The target is the bacterial transcriptional regulator MraZ.

Target sequence: MFYGEYAHGIDNKGRLILPSRIREVAKAHFVEKFYLTRGLDKCLFMFSEEEWRSVETKFKALPFTRQDSRKFNRLYFSGAIEVAPDKQGRILIPGYLKDFAGIKKDVVIIGVSSRVEIWAKEAWNEFYQANLDSFEETAEKLIESQ

Starting binder sequence: DKEKEFKEAVAVTSAVLDETAEKYGDSDEGSDNILKTIFAQALAPEADAYGYAELLNRFKDKIADKYKPEREKLYNGLLKIAKKEAAAQ

Folding the sequences together gives this model.
């Protein structure tokens, strides 16, 4: 659903304008609000309501009585927040999420099919360089774990 | 349905990169965007590695010469994934 890489700045109020292509797709699918969460890397995940419900269902199926499941839930679900774009297409990123992702001024917004990822520019550049250098090796590990 | 989603993903990514190439040509900013966009999409679970390798190749003339080493690393990794997936059938 969401694709592309977009460089944007966050304003001094913590607002980030969504790229026009992401806003157009959201409009076409009647997506009026998003769910913003901590990512699995030093980034943020943003989901449509439909995708968030799917993710939430998967995590709710984890055994509640297990410490591993409770820890995972606390780290990734407890910080989730509903955000809606304003009339200018901006979303507010709360301070605790900015701190988690290391977001200061320059942001990279990435559509990855079912979700949007929001990265501090420096963190994305580091991730790209580190993973590009080992890309063939990383790909082999992913295939072998099957 | 998943096969439709994966082919749609490559096609939509191609349209996004066409806009980048039109706006930036083969500048450093355009080159960097193309490489990183394909890289990010290729990391998605069940991504069409062959499709993204072909897409990267179609945009090779929009990637400045100084980025060729990065393009080659990405292309070779995508082809390796695609060949392993084909052999596993």

However plausible they appear, the structures and binding effects described here are computed predictions, not measurements.

## Step 1: L43M/P45K

In the starting binder, Leu43 of helix 2 rests against target Phe127, while Pro45, in the following loop, has no stable partner. Predicted binding improves after L43M/P45K, and the variant becomes the incumbent. Met43 lies against target Phe135, and Lys45 hydrogen-bonds to target Ser113. Binder Ala44 and Glu70 also gain contacts with target Val112 and Tyr128, respectively. Either the flexible methionine or the new polar contact could be responsible.

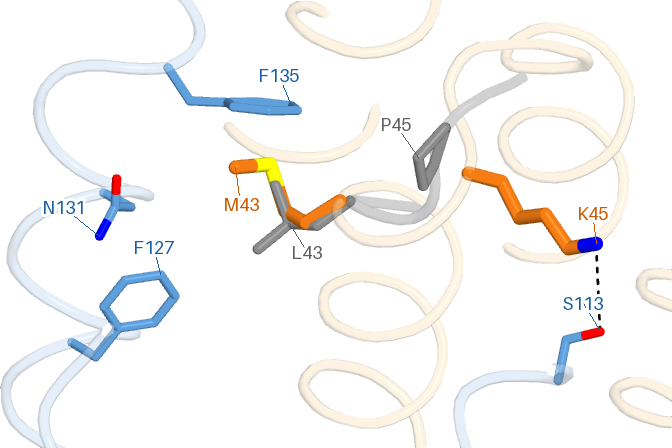
L43M/P45K near target Ser113, Phe127 and Phe135, with old side chains in gray, new ones in orange and target residues in blue. Here and below, any dashes link polar atoms that lie close in one sampled model; the text counts only contacts that most of the models share.

## Step 2: A44V/N76G

Binder Ala44 in helix 2 touches target Val112, and Asn76 in helix 4 grazes target Glu136. Set side by side, A44V/N76G and the incumbent are predicted to bind about equally, so the incumbent stays. Val44 keeps the same partner and Gly76 has none, suggesting that neither the added bulk nor the lost amide matters much.

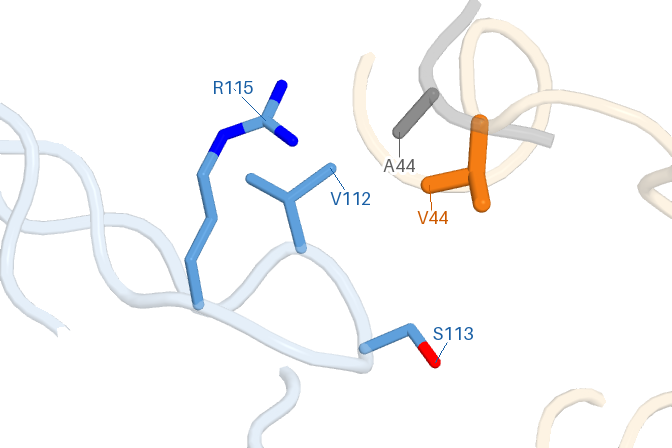
A44V beside target Val112, Ser113 and Arg115.

## Step 3: Q41L

Gln41, in binder helix 2, hydrogen-bonds to the backbone of target Gly111. Q41L registers as a predicted improvement on the incumbent and is carried forward. Leu41 exchanges that bond for packing against target Tyr3 and Val112, and binder Glu46 comes to touch target Ser113. This patch probably favors a nonpolar side chain, which costs less to remove from water than an amide.

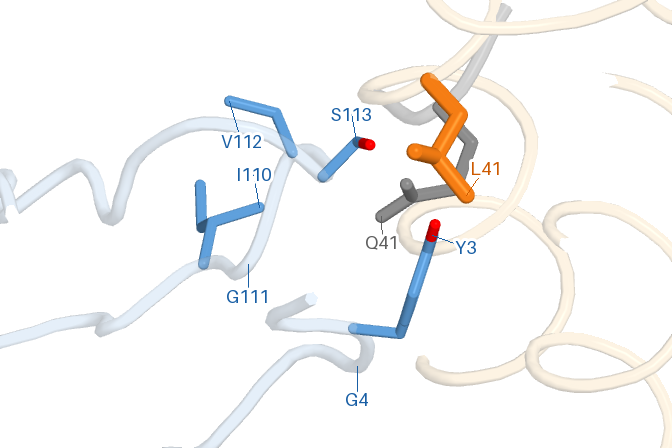
Q41L among target Tyr3, Gly111, Val112 and Ser113.

## Step 4: V16Q/K36I

Binder Val16 in helix 1 touches target Arg21. Lys36 in helix 2 lies along target Glu5, Trp124 and Tyr128 and hydrogen-bonds to Asn125. V16Q/K36I behaves in the model as a severely compromised binder. Gln16 forms hydrogen bonds to target Tyr6 and the Tyr3 backbone, while Ile36 keeps the packing but not the bond to Asn125. Binder Ala40 also parts from target Trp124. Losing the lysine's amine may outweigh the new bonds, although the two changes cannot be separated.

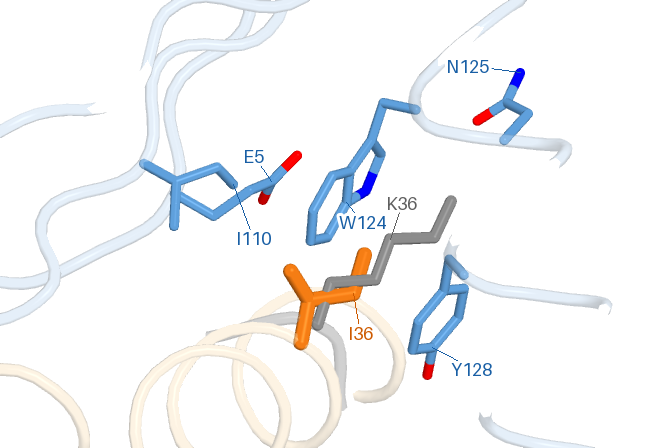
K36I beside target Glu5, Trp124, Asn125 and Tyr128.

## Step 5: F39M/E46H

Phe39 of binder helix 2 nestles among target Trp124, Phe127, Tyr128 and Asn131, and Glu46 in the binder's loop touches target Ser113. Modelled binding deteriorates sharply after F39M/E46H. His46 keeps its partner, but Met39 leaves target Trp124 and Phe127 for Leu132 and Phe135. A thin, flexible chain may be a poor substitute for a ring in this aromatic cluster.

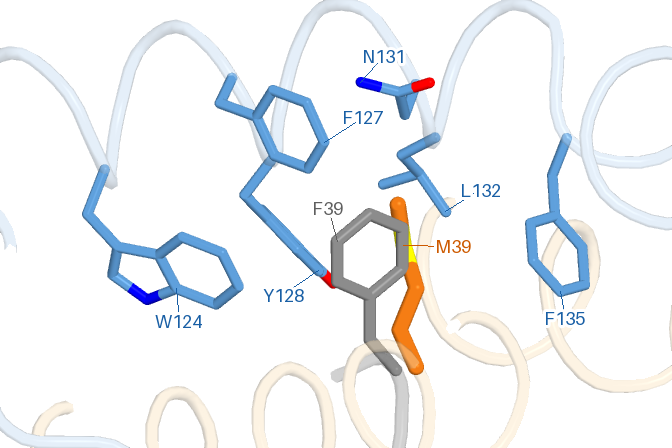
F39M among target Trp124, Phe127, Tyr128 and Phe135.

## Step 6: N76R

In the incumbent, Asn76 lies against target Glu136. Compared with that design, the N76R variant is expected to bind about the same, and it is not retained. Arg76 touches the same glutamate without forming a salt bridge, which may be why the complementary charge brings no benefit.

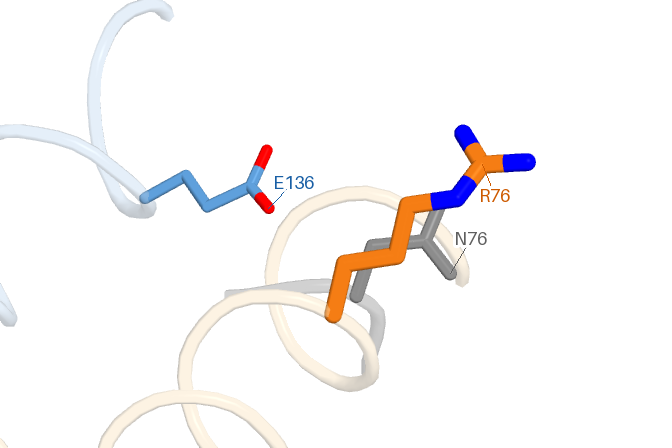
N76R beside target Glu136.

## Step 7: A9W

Ala9, in binder helix 1, sits against target Tyr3. A9W represents a large predicted regression from the incumbent. Trp9 still meets that tyrosine, as binder Val16 now does, but binder Glu70 loses its hydrogen bond to target Gln129. The indole is probably too bulky for a site suited to a methyl group.

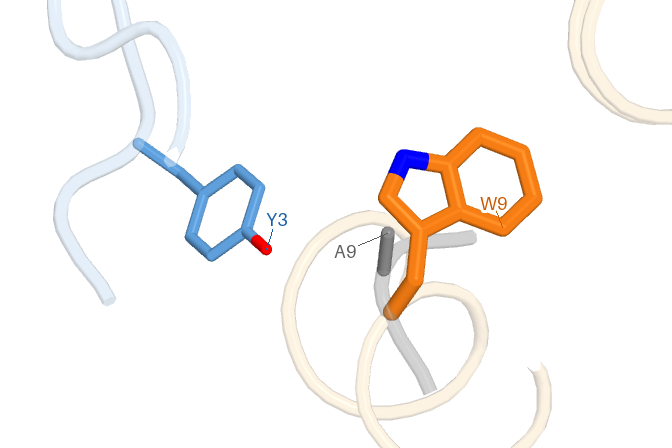
A9W beside target Tyr3.

## Step 8: N33W/L78V

Binder Asn33 in helix 2 hydrogen-bonds to the backbone of target Glu5, and Leu78 in helix 4 brushes target Phe135. N33W/L78V behaves computationally as a much poorer binder. It cannot be placed reliably on the target, so its contacts are unknown. Replacing a small hydrogen-bonding amide with a bulky ring is one plausible cause, and weaker support from the shorter valine is another.

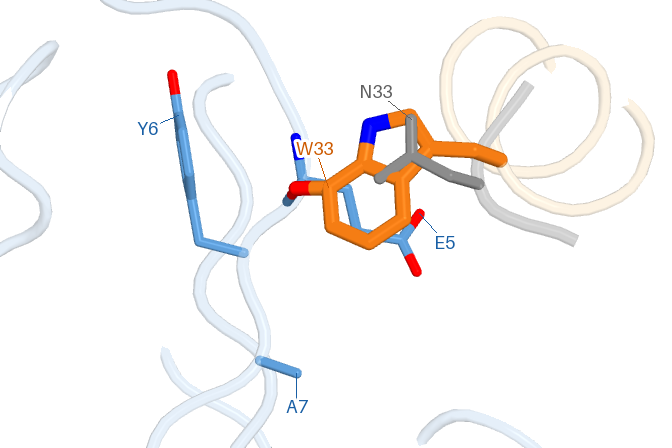
N33W near target Glu5, Tyr6 and Ala7.

## Step 9: K36L/L74R

Binder Lys36 combines packing with its hydrogen bond to target Asn125, while Leu74 in helix 4 contacts target Phe135. Predicted binding falls steeply after K36L/L74R. No dependable arrangement of the complex emerges. Chemically, both changes are suspect: one removes a positive charge beside target Glu5, and the other introduces one at a hydrophobic contact.

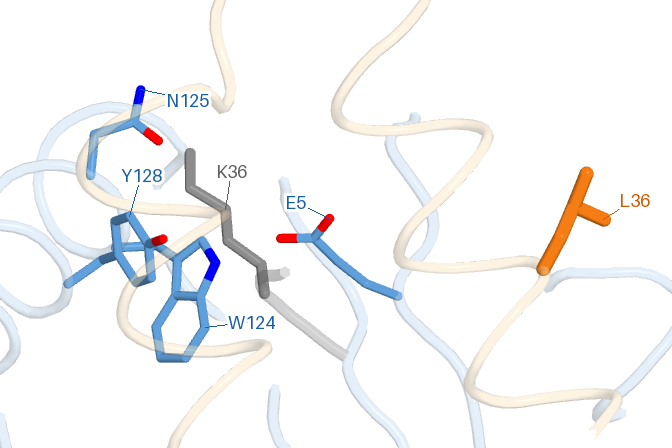
K36L, with the variant superposed on the earlier design's pose, near target Glu5, Trp124, Asn125 and Tyr128.

## Step 10: K36T/L78K

This step replaces binder Lys36, which spans target Glu5, Trp124, Asn125 and Tyr128, and binder Leu78, at the edge of target Phe135. Relative to the incumbent, K36T/L78K is predicted to bind far more weakly. Its position on the target is too uncertain to assign contacts. Threonine may be too short to stand in for lysine, and a charge at position 78 may disturb nonpolar packing.

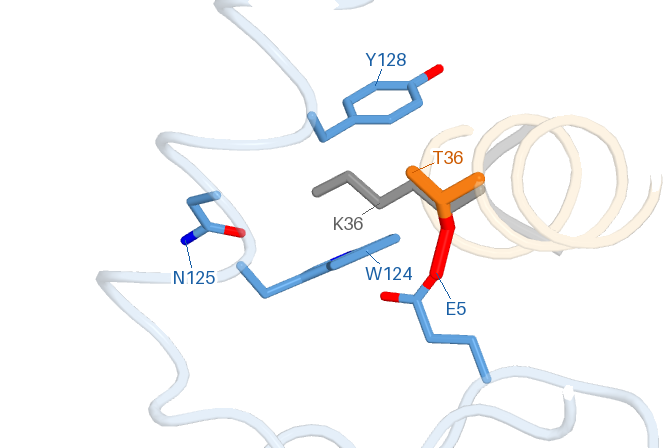
K36T near target Glu5, Trp124, Asn125 and Tyr128.

## Step 11: L74Y

Binder Leu74 presents an aliphatic surface to target Phe135. L74Y amounts to a major computed regression from the incumbent. Tyr74 keeps that contact, but binder Met43, Glu70 and Lys73 lose theirs with target Phe135, Gln129 and Leu132, respectively. Although binder Ile81 gains target Ile143, the larger ring appears to displace its neighbors.

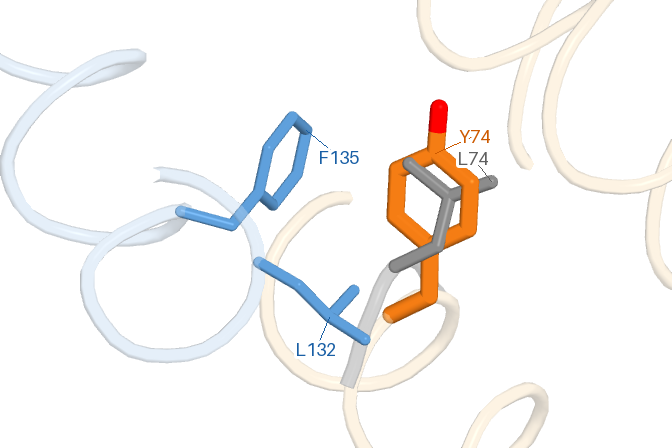
L74Y beside target Leu132 and Phe135.

## Step 12: V16A/L41F

Binder Val16 meets target Arg21, and binder Leu41 fits against target Tyr3 and Val112. V16A/L41F is modelled as a greatly impaired binder. Ala16 makes no lasting contact, while Phe41 keeps the tyrosine but loses the valine. Alanine may be too short, phenylalanine the wrong shape, or both.

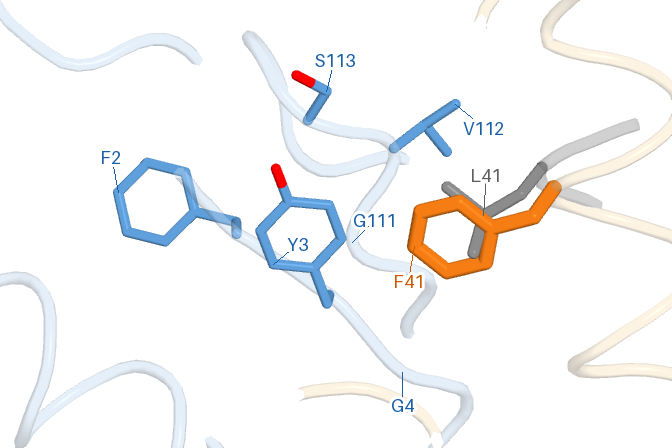
L41F among target Tyr3, Gly111 and Val112.

## Step 13: F39M/E70M

Binder Phe39 occupies the target's aromatic cluster, and Glu70 in helix 4 hydrogen-bonds to target Tyr128 and Gln129 while touching Leu132. Computed binding worsens greatly after F39M/E70M. Met39 again misses target Trp124 and Phe127, and Met70 retains only Leu132. Two large losses sharing F39M implicate the ring, though neither isolates it, and the missing hydrogen bonds may contribute here.

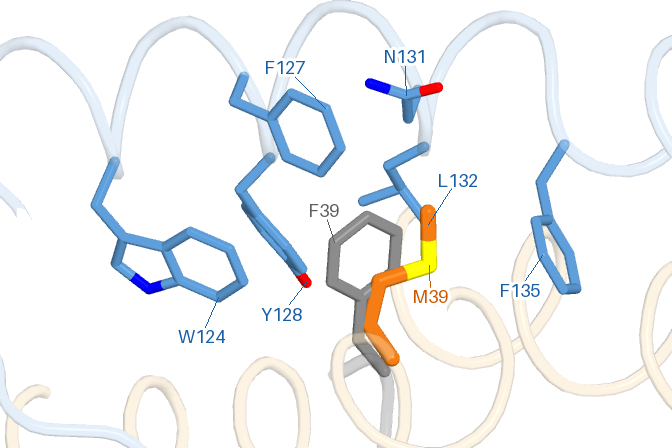
F39M near target Trp124, Phe127, Tyr128, Asn131 and Leu132.

## Step 14: G77R/K84S

In binder helix 4, Gly77 skims target Phe135 and Glu136, and Lys84 leans on target Ile143. Against the incumbent, G77R/K84S is expected to bind more weakly. Arg77 reaches target Phe135, but Ser84 disengages, and binder Asn76 and Ile81 lose target Glu136 and Ala139, respectively. Arginine may nudge the helix away, or serine may leave it less well anchored.

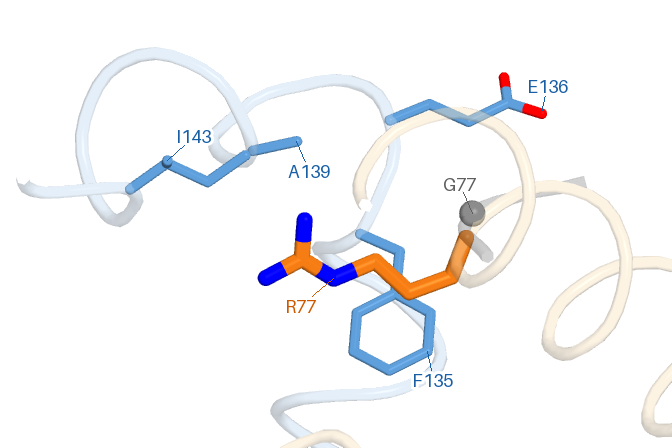
G77R near target Phe135, Glu136, Ala139 and Ile143.

## Step 15: A9L/E46Q

Binder Ala9 touches target Tyr3, and binder Glu46 touches target Ser113. A9L/E46Q marks a predicted regression from the incumbent. Leu9 stays against the tyrosine, whereas Gln46 finds no consistent partner. Crowding at position 9 would agree with step 7, but the lost loop contact could also account for the decline.

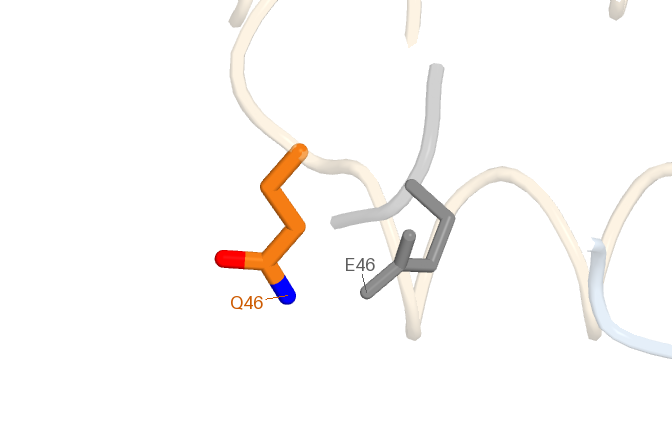
E46Q, with the old binder superposed on the new pose and no target residue near enough to draw.

## Step 16: N33K/A40Y

In binder helix 2, Asn33 bonds to the backbone of target Glu5, and Ala40 abuts target Trp124. N33K/A40Y behaves in the prediction as a heavily compromised binder. Its binding geometry is unresolved. Tyrosine may not fit where alanine sits, and, as in step 8, losing the asparagine's hydrogen bond may be costly.

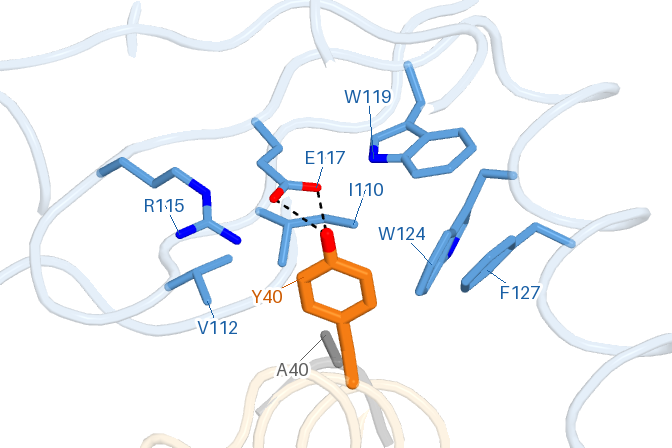
A40Y among target Ile110, Val112, Trp119, Trp124 and Phe127.

## Step 17: V12G/R71Y

Binder Val12 in helix 1 rests on target Tyr3, while Arg71 in helix 4 has no regular contact with the target. Predicted binding improves after V12G/R71Y, and both changes enter the incumbent. Gly12 only grazes target Tyr3 and Arg21, and Tyr71 stays out of contact. Binder Val16 and Phe39 gain target Tyr3 and Phe135, respectively, while binder Glu70 and Asn76 lose target Gln129 and Glu136. Glycine may let helix 1 settle closer, or tyrosine may act within the binder; the contacts do not decide between these.

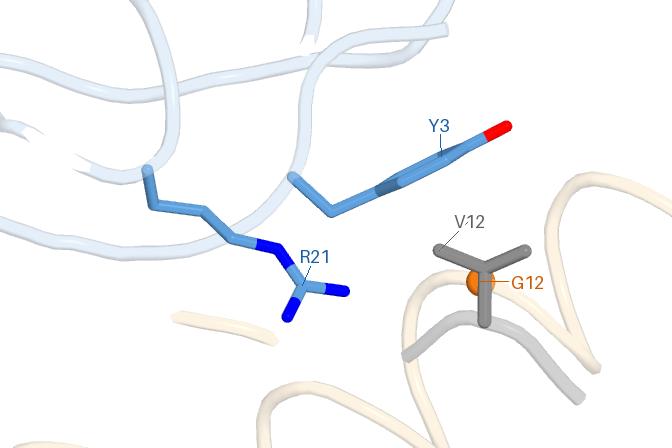
V12G beside target Tyr3 and Arg21.

## Step 18: A9I/G12V

Binder Ala9 contacts target Tyr3, and binder Gly12 lightly touches both that tyrosine and target Arg21. The A9I/G12V variant is predicted to bind more weakly than the incumbent. Both new side chains meet target Tyr3, and Ile9 also reaches target Ser113, but binder Val16 and Ala42 lose target Tyr3 and Phe135, respectively. Bulk on this face of helix 1 may hold the binder off the surface, although the return to valine is not tested alone.

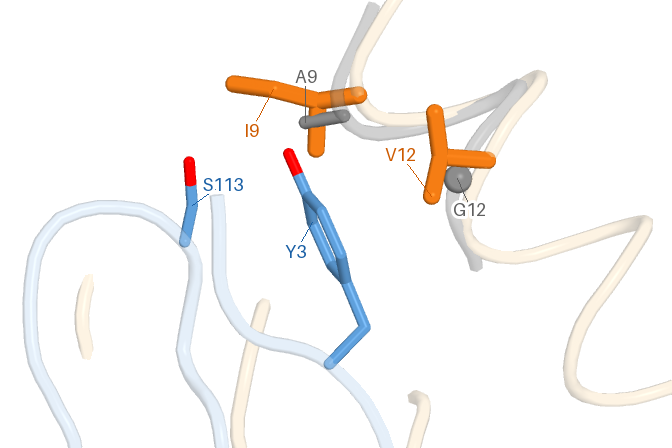
A9I/G12V beside target Tyr3 and Ser113.

## Step 19: A42R

Ala42, in binder helix 2, lies against target Phe135. A42R counts as a modelled regression, leaving the incumbent in place. Arg42 keeps the same partner, so the contacts do not explain the loss. A long, charged side chain may be costly to accommodate beside a nonpolar ring.

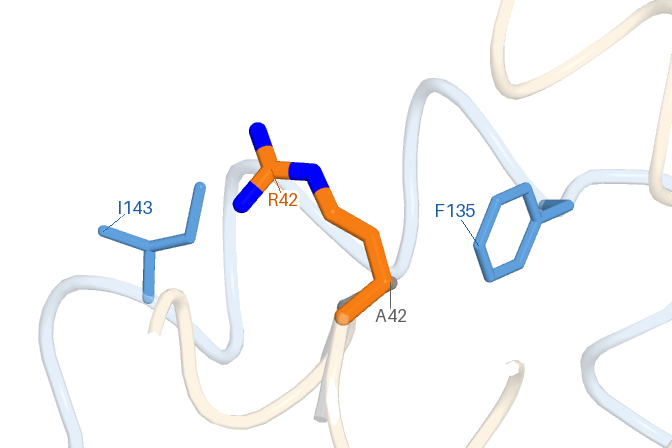
A42R near target Phe135 and Ile143.

## The resulting design

The best design is the incumbent from step 17, which carries V12G/Q41L/L43M/P45K/R71Y. It is predicted to bind far better than the starting binder, with a confidently modelled interface.

Final sequence: DKEKEFKEAVAGTSAVLDETAEKYGDSDEGSDNILKTIFALAMAKEADAYGYAELLNRFKDKIADKYKPEYEKLYNGLLKIAKKEAAAQ

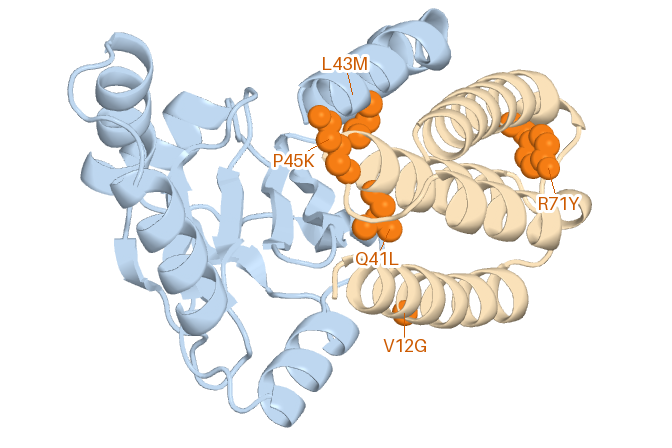
The whole final complex, with the target in pale blue, the binder in pale orange and side chains that differ from the start as orange spheres.

## What MraZ asks of a binder

The predictions favor a hydrophobic interface centered on binder helix 2. Aromatic Phe39 engages target Trp124, Phe127 and Tyr128, and aliphatic Leu41 covers target Tyr3 and Val112; Q41L is the only gain traced to a single change. Binder Ala42, Met43, Leu74 and Leu78 surround target Phe135 with nonpolar side chains. Small residues appear preferable at binder position 9 and, less certainly, at 12 and 40, with valine retained at 16.

Around this core, the favored design keeps specific polar contacts, although the evidence for each comes from paired changes. Binder Asn33 bonds to the backbone of target Glu5, Lys36 to target Asn125, and Glu70 to target Tyr128. In the final model, binder Lys45 bonds to the backbone of target Leu142 and Glu46 to target Ser114. Binder lysines 73, 80 and 84 form salt bridges with target Asp133, Glu140 and Glu144, respectively, while position 76 seems to tolerate both glycine and arginine.

The predictions most directly disfavor large rings at binder positions 9 and 74 and arginine at 42. They also caution against replacing binder Asn33, Lys36 or Phe39, or placing charge at 74 or 78. On this surface, a side chain that fits without displacing its neighbors is expected to serve better than one that merely adds bulk.